# Binder design against a helix-turn-helix domain-containing protein from Listeria

Target, the helix-turn-helix domain-containing protein: MTKRKIDIKLNELLYKKNMSLTKLSVLTGIEIARLSELANNKKKSIYLEHICKIAEVLEIEDIQDFFQLERDEQLNYKEKKKQNYDDK

Starting binder: SNSAAAALRALLIFKYLLKALERGGRIEEEEEVEEEVDVEEVKERIRNVKMTARIARFFRRLMANFARRHGNEEIAEIARLLKEKEEAA

Computed backbone of the complex, before any changes:
């Protein structure tokens, strides 16, 4: 079993979309304190409904723009069949 | 290939979100992440979990957009299943 962090790239998305945290709060109806906690990684959990509202307002079309797996360059891919002589 | 790696990442992220939904809709910052994805298992999880229309639409749009961009039929099948969930909600 491998524990991995999944980053939510809220500040980067706000910058790309030229949107303030205050405006996002007004448009989503989510309290600005909650959004600030998400942007600063001060909470260990967040409601999926809040993520859906944020994605709607920011018009996110790519799951990987919103979420990033830590060390994803080091992910152990199982695309190739196991080779008899390799110890993957 | 880059396309296969991108598909694996998208499916791993999606499976993580499904697990959050199964637990009452809370996303945890740290999670046990499997390094493999069984697409048929993912489809069965979708069939069995309760989703609001908003969550189903969110998942469907993300998966449909990915499938279109990458020409990935397995992910397109997931998107179609999510559309069914959205319409049933």
């Amino acid at each position: 079993m491998t524990k991995r962090k999944i980053d939510i790239k809220l500040n980067e998305l706000l910058y790309k979309k030229n949107m303030s945290l205050t405006k996002l709060s007004v448009l989503t109806g989510i309290e600005i304190a909650r959004l600030s906690e998400l942007a600063n990684n001060k909470k260990k959990s967040i409601y999926l409904e809040h993520i859906c509202k944020i994605a709607e307002v920011l018009e996110i079309e790519d799951i990987q723009d919103f979420f990033q797996l830590e060390r994803d360059e080091q992910l152990n891919y199982k695309e190739k069949k196991k080779q008899n002589y390799d110890d993957k | 290939s880059n396309s296969a790696a991108a598909a694996l990442r998208a499916l791993l992220i999606f499976k993580y979100l499904l697990k959050a939904l199964e637990r009452g809709g809370r996303i945890e910052e740290e999670e046990e992440v499997e390094e493999e994805v069984d697409v048929e298992e993912v489809k069965e999880r979708i069939r069995n979990v309760k989703m609001t229309a908003r969550i189903a639409r969110f998942f469907r749009r993300l998966m449909a957009n990915f499938a279109r961009r990458h020409g990935n039929e397995e992910i397109a099948e997931i998107a179609r299943l999510l559309k069914e969930k959205e319409e049933a909600a």

Every structure and every verdict on binding below comes from computation; nothing here has been measured in an experiment.

1. The first mutation is glutamate 28 to aspartate, in the first strand of the binder. Glu28 sits only loosely near Lys44 and Ser45 of the target. The mutation is predicted to improve binding, and the design becomes the current lead. Asp28 stays just as loosely placed near the same two residues. Elsewhere, the binder's Arg9 now meets Leu69, Ile27 meets Phe67 and Glu29 meets Ile8, while Glu29 gives up a salt bridge with Lys5, Glu30 its contact with Lys5, and Glu31 a backbone hydrogen bond with Arg4. These mixed shifts do not clearly explain the gain.

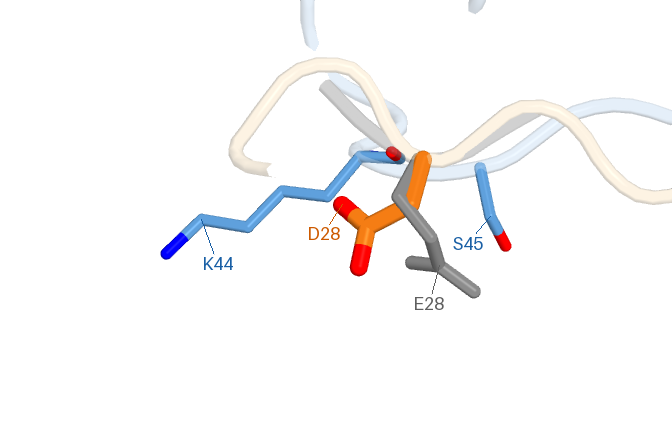
Glutamate 28 to aspartate beside target residues Lys44 and Ser45, with the old side chain in gray, the new one in orange and the target in blue. Throughout, dashed lines are the polar contacts of just the one model drawn; only those that persist from model to model count as bonds in the text.

2. The next design carries glutamate 32 to aspartate, in the loop after the first strand. In the current lead, Glu32 lies against the target's Lys3. By the score, the new design is neither superior nor inferior, so the lead stays as it is. Asp32 keeps the contact with Lys3 and adds a salt bridge with Lys5. Both side chains are negatively charged and both suit this lysine-rich edge, which may be why the exchange matters so little.

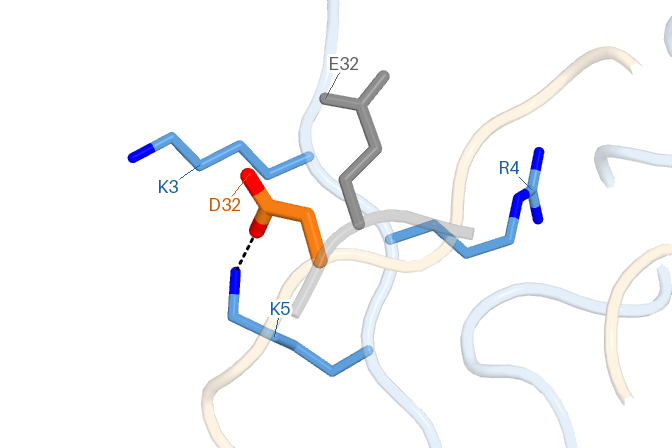
Glutamate 32 to aspartate near target residues Lys3, Arg4 and Lys5.

3. Asparagine 65 to phenylalanine changes the third helix of the binder, where Asn65 sits close to the target's Glu61 without a firm contact. The mutation is computed to be neutral, and the lead is kept. Phe65 does rest against Glu61 and Asp62, so it touches more of the target than asparagine does. An aromatic ring offers no charge to pair with these two acids, however, and that probably limits what the added contact is worth.

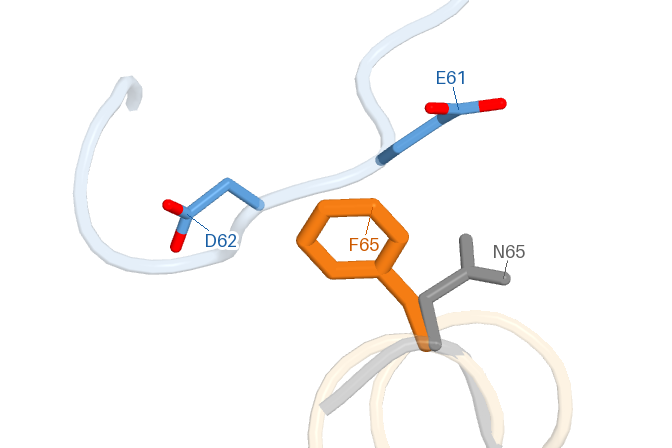
Asparagine 65 to phenylalanine near target residues Glu61 and Asp62, with the old binder laid onto the new pose.

4. Also in the third helix, phenylalanine 59 to valine replaces a large aromatic side chain that is in contact with the target's Leu48. The mutation is predicted to impair binding, and the design is set aside. Val59 makes no lasting contact with the target. Nearby, Ile27 loses Leu48 and Phe67, and Glu29 loses Ile8. The likely reason is size: valine seems too small to fill the space that phenylalanine occupies against Leu48.

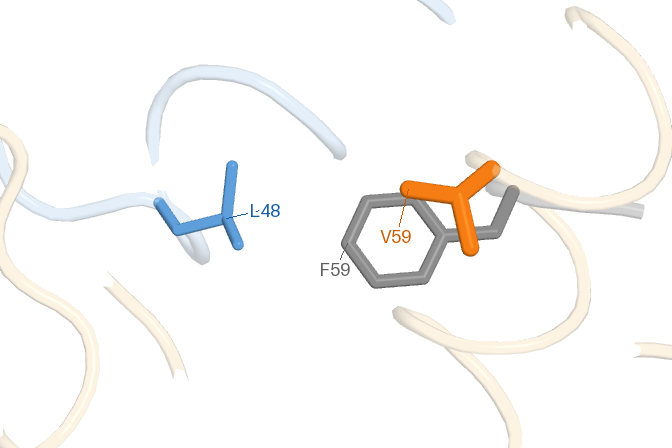
Phenylalanine 59 to valine near target residue Leu48.

5. Arginine 9 to asparagine lies in the first helix. In the current lead, Arg9 forms a hydrogen bond with the target's Gln64 and rests against Leu69. Binding is predicted to be about unchanged, and the lead stands. Asn9 still touches Leu69 but no longer bonds to Gln64, while the binder's Glu35 picks up a contact with Met1. The hydrogen bond to Gln64 apparently contributes little on balance.

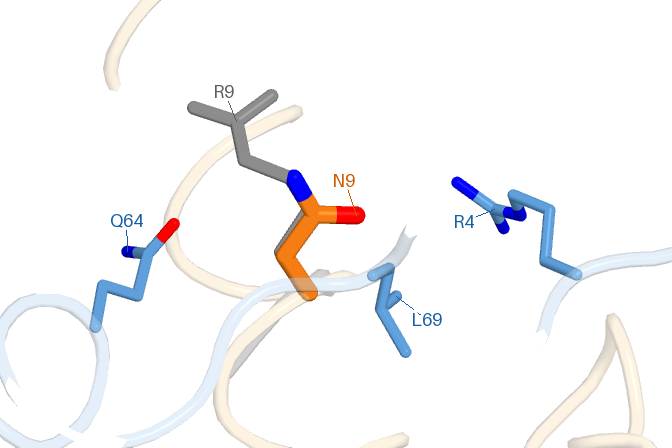
Arginine 9 to asparagine near target residues Arg4, Gln64 and Leu69.

6. Arginine 54 to asparagine is a mutation in the third helix. Arg54 lies along Cys52 and Lys53 of the target and forms a salt bridge with Glu56. The score puts this design level with the current lead, which is retained. Asn54 is left only loosely near Glu49 and Cys52, since it has no charge to pair with Glu56. Elsewhere, the side chain of Glu29 gains a hydrogen bond to the backbone of Ile8, and Arg26 loses one to Tyr47. The contacts do not settle why so visible a loss costs nothing.

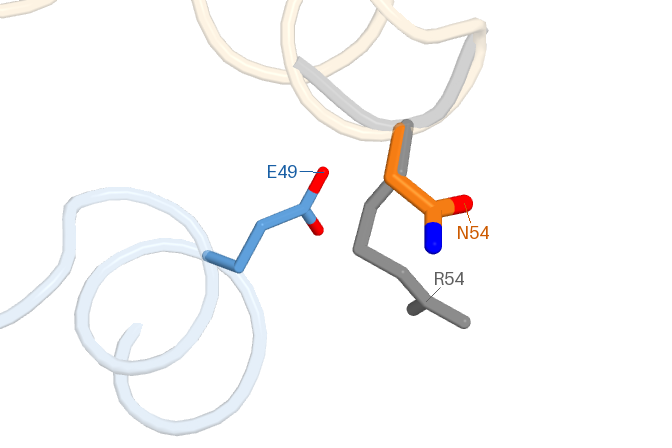
Arginine 54 to asparagine near target residue Glu49, with the old binder laid onto the new pose.

7. Glutamate 29 to phenylalanine falls in the loop that follows the first strand. Glu29 touches the target's Ile8, and its backbone pairs with that of Lys44. The new design is superior by the score and becomes the current lead. Phe29 keeps the backbone pairing and Ile8, and now also reaches Leu38, Lys43, Lys44, Ser45 and Ile46. Arg26 gains contact with Ser45 but loses its hydrogen bond to Tyr47, and Ile27 loses Phe67. A large hydrophobic ring plausibly suits a site that includes Ile8, Leu38 and Ile46 far better than a charged side chain does.

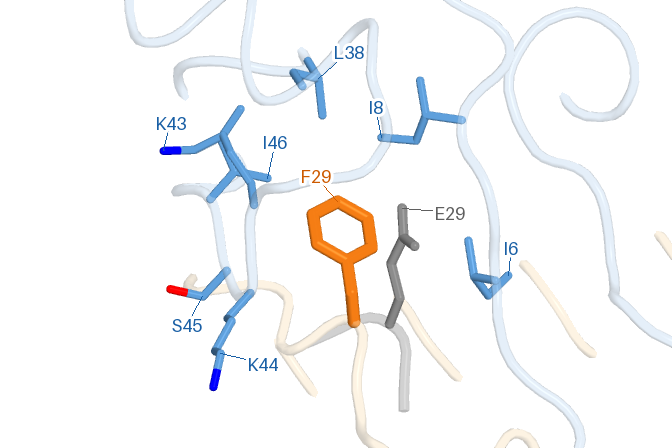
Glutamate 29 to phenylalanine among target residues Ile6, Ile8, Leu38, Lys43, Lys44, Ser45 and Ile46.

8. Arginine 26 to glutamate reverses a charge in the first strand, where Arg26 lies against the target's Ser45 and Tyr47. The mutation is computed to be neither favorable nor unfavorable, and the lead remains. Glu26 holds both contacts and adds a hydrogen bond to Ser45. Serine and tyrosine are polar but uncharged, which may be why the sign of the charge matters little here.

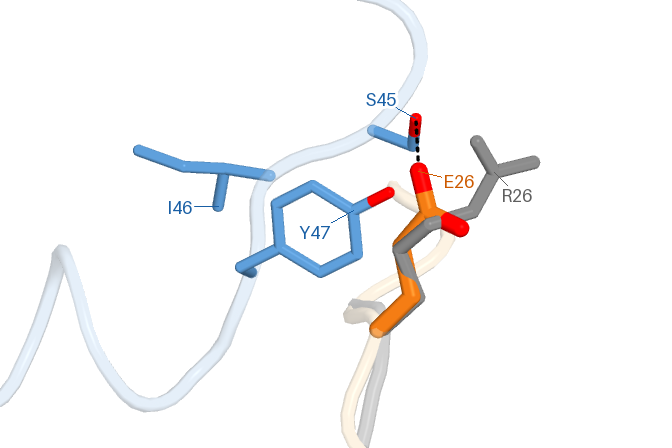
Arginine 26 to glutamate near target residues Ser45, Ile46 and Tyr47.

9. The same position is tried again, this time as arginine 26 to tyrosine, starting from the same contacts with Ser45 and Tyr47. No real change in binding is predicted, and the lead is unaltered. Tyr26 rests against the same two residues. Farther off, Arg57 loses its salt bridge with Glu56 and Leu62 its contact with Ile60. An aromatic side chain with a polar hydroxyl can apparently stand in for arginine beside Ser45 and Tyr47.

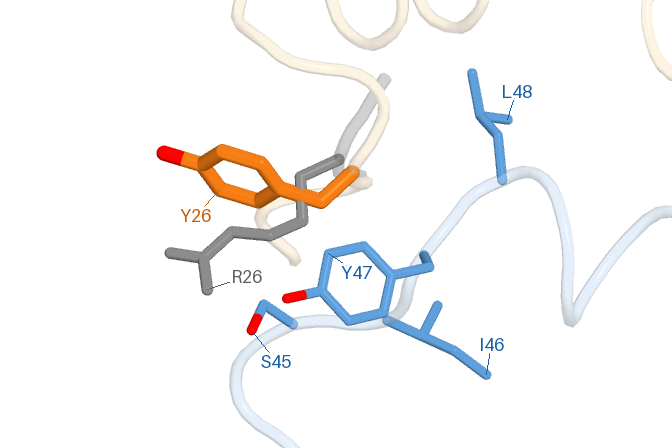
Arginine 26 to tyrosine near target residues Ser45, Ile46, Tyr47 and Leu48.

10. Leucine 17 to tryptophan enlarges a side chain in the first helix, where Leu17 meets the target's Phe67. The mutation is computed to be highly unfavorable, and the lead is kept. Trp17 touches more of the target, namely Leu48, Ile63 and Phe67, and Leu8 and Arg9 both gain Leu75. Against this, Ala6 loses its backbone hydrogen bond to Gln64, Ile13 loses Phe67 and Phe29 loses Lys43. Tryptophan is probably too bulky here, disturbing neighbors that leucine leaves in place.

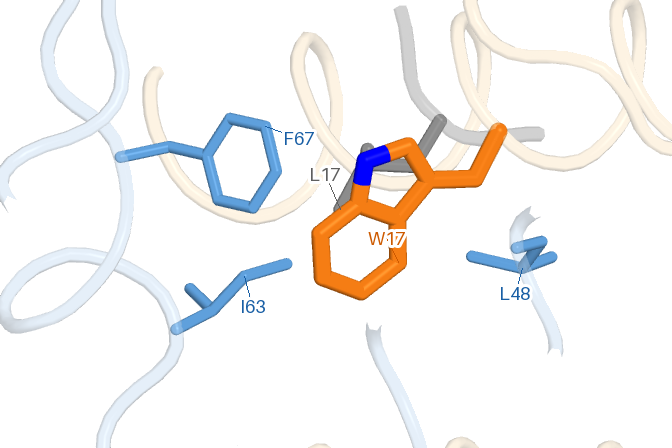
Leucine 17 to tryptophan near target residues Leu48, Ile63 and Phe67.

11. Phenylalanine 29 to tyrosine adds one hydroxyl group to the ring that touches Ile8, Leu38, Lys43, Lys44, Ser45 and Ile46. By the score, the new design is inferior, so Phe29 stays in the lead. Tyr29 keeps every one of those contacts and the backbone pairing with Lys44; the only listed loss is that of Ile55 with Cys52. The contacts therefore explain little, though a polar hydroxyl may be poorly suited to a largely hydrophobic site.

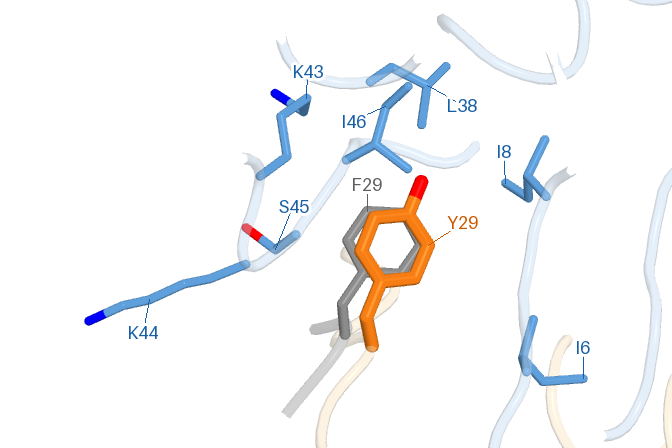
Phenylalanine 29 to tyrosine among target residues Ile6, Ile8, Leu38, Lys43, Lys44, Ser45 and Ile46.

12. Glutamate 30 to aspartate shortens an acidic side chain in the loop, where Glu30 forms a salt bridge with the target's Lys5. Predicted binding holds steady, and the lead does not change. Asp30 is only loosely near Lys5 and Lys44, while Arg26 gains a hydrogen bond to Tyr47. The shorter side chain probably reaches Lys5 less well, yet the salt bridge seems to carry little weight.

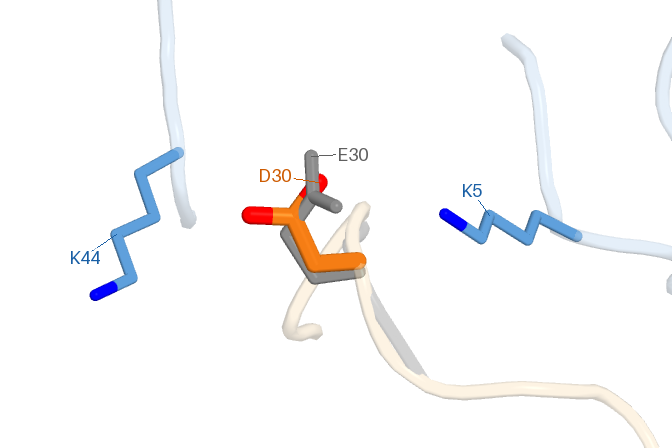
Glutamate 30 to aspartate near target residues Lys5 and Lys44.

13. Arginine 69 to lysine is a mutation in the third helix, at a residue that forms a salt bridge with the target's Asp62. The two designs are equivalent by the score, and the lead is retained. Lys69 preserves the salt bridge, as its positive charge would suggest. Some distant contacts disappear: the backbone hydrogen bond of Ala6 to Gln64, Arg26 against Ser45, and Leu62 against Ile60.

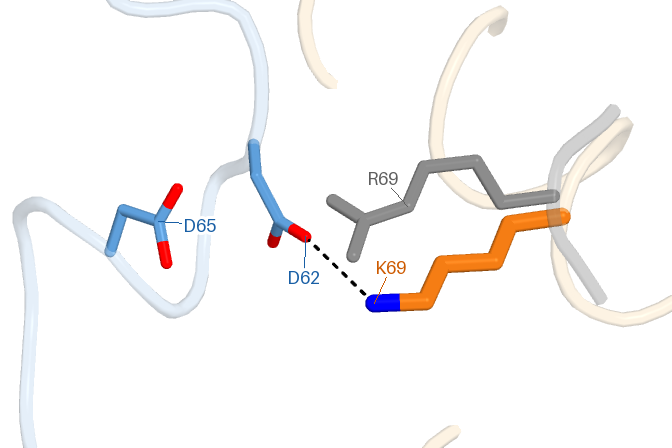
Arginine 69 to lysine near target residues Asp62 and Asp65.

14. Glutamate 30 to asparagine returns to the loop position that pairs with Lys5, now removing the charge altogether. The mutation is predicted neither to improve nor to impair binding, and the lead stands. Asn30 sits loosely near Lys5 and Lys44. Arg26 gains a hydrogen bond to Tyr47, but Thr52 loses one to Glu49, Arg54 loses its contact with Glu56, and Ile55 loses Glu49. As with aspartate, losing the salt bridge to Lys5 appears to be tolerated.

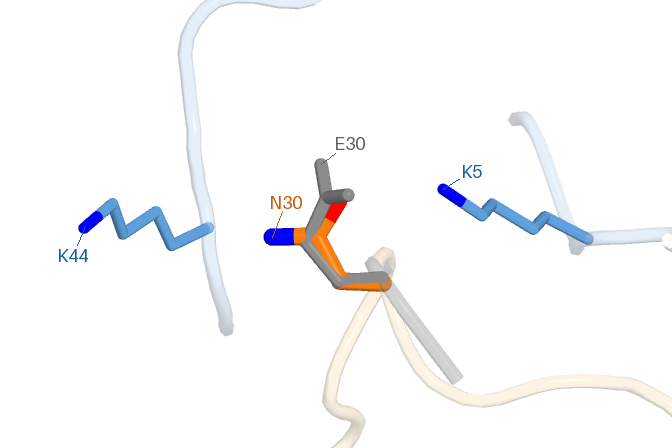
Glutamate 30 to asparagine near target residues Lys5 and Lys44.

15. Arginine 9 to glutamate reverses the charge at the first-helix position that bonds to Gln64 and touches Leu69. This mutation is computed to be favorable, and the design becomes the current lead. Glu9 keeps Leu69, gives up Gln64 and forms a salt bridge with the target's Arg4; Arg26 loses its contact with Ser45. Opposite charges attract, so a negative side chain near Arg4 is the likely source of the gain. The neutral asparagine tried here earlier forms no such pair.

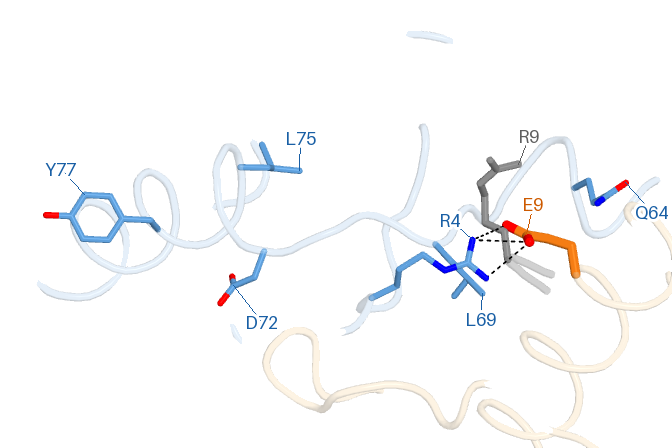
Arginine 9 to glutamate near target residues Arg4, Gln64, Leu69, Asp72, Leu75 and Tyr77.

16. Arginine 26 to tyrosine is tested once more, now in the new lead, where Arg26 has a hydrogen bond to Ser45 and rests against Tyr47. Again the score shows no meaningful difference, and the lead is kept. Tyr26 touches both Ser45 and Tyr47, and Ile27 gains Leu48. Tyrosine seems to replace one set of modest contacts with another of similar worth.

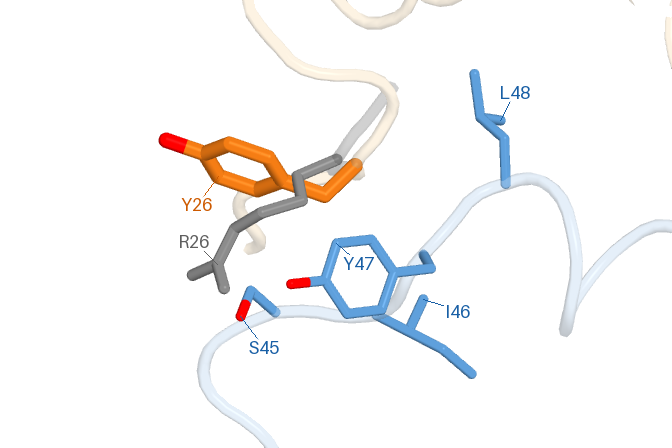
Arginine 26 to tyrosine in the newer lead, near target residues Ser45, Ile46, Tyr47 and Leu48.

17. Alanine 6 to glutamine lengthens a side chain in the first helix, where the backbone of Ala6 forms a hydrogen bond to the target's Gln64. The mutation is predicted to leave binding much as it was, and the lead is unchanged. Gln6 retains that backbone bond, and its longer side chain adds no listed contact, which fits the flat result.

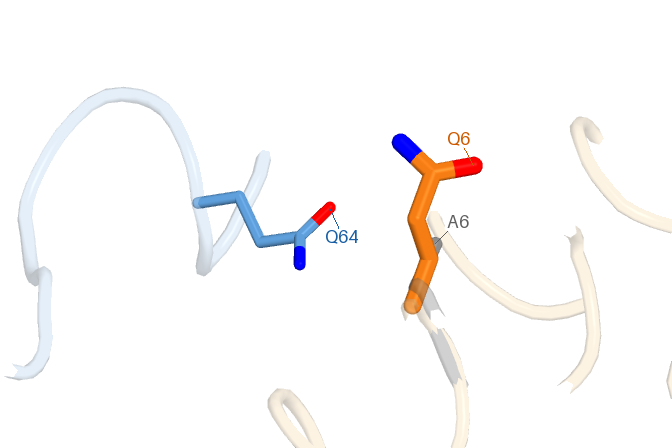
Alanine 6 to glutamine near target residue Gln64.

The best design is therefore the one that combines aspartate 28, phenylalanine 29 and glutamate 9. By the score it is far superior to the starting design, and its interface is predicted with confidence.

Final binder: SNSAAAALEALLIFKYLLKALERGGRIDFEEEVEEEVDVEEVKERIRNVKMTARIARFFRRLMANFARRHGNEEIAEIARLLKEKEEAA

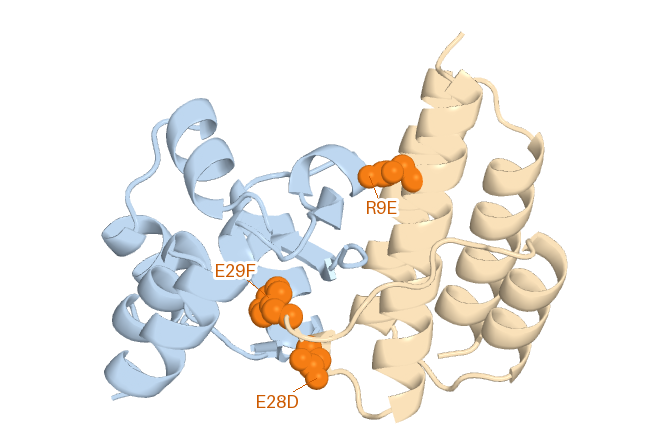
The whole final complex, with the target in pale blue, the binder in pale orange and the side chains that differ from the start as orange spheres.

What the predictions favor for this target is, first, a hydrophobic core of fitting size. Position 29 wants phenylalanine, set among Ile8, Leu38 and Ile46; glutamate and tyrosine both score worse there. Position 59 favors phenylalanine over the smaller valine against Leu48, and position 17 favors leucine over the bulkier tryptophan near Phe67. Second, charge should complement the target. At position 9, glutamate can pair with Arg4, and it is preferred to arginine. Aspartate at position 28 also helps, for reasons the contacts leave unclear.

Other positions are more forgiving. Position 26 accepts arginine, glutamate or tyrosine, position 30 does not depend on its salt bridge with Lys5, and the single changes tried at positions 6, 32, 54, 65 and 69 make little difference. The things to avoid are an undersized side chain at 59, an oversized one at 17 and a polar group at 29. A longer list of contacts is no guarantee either, as tryptophan 17 shows.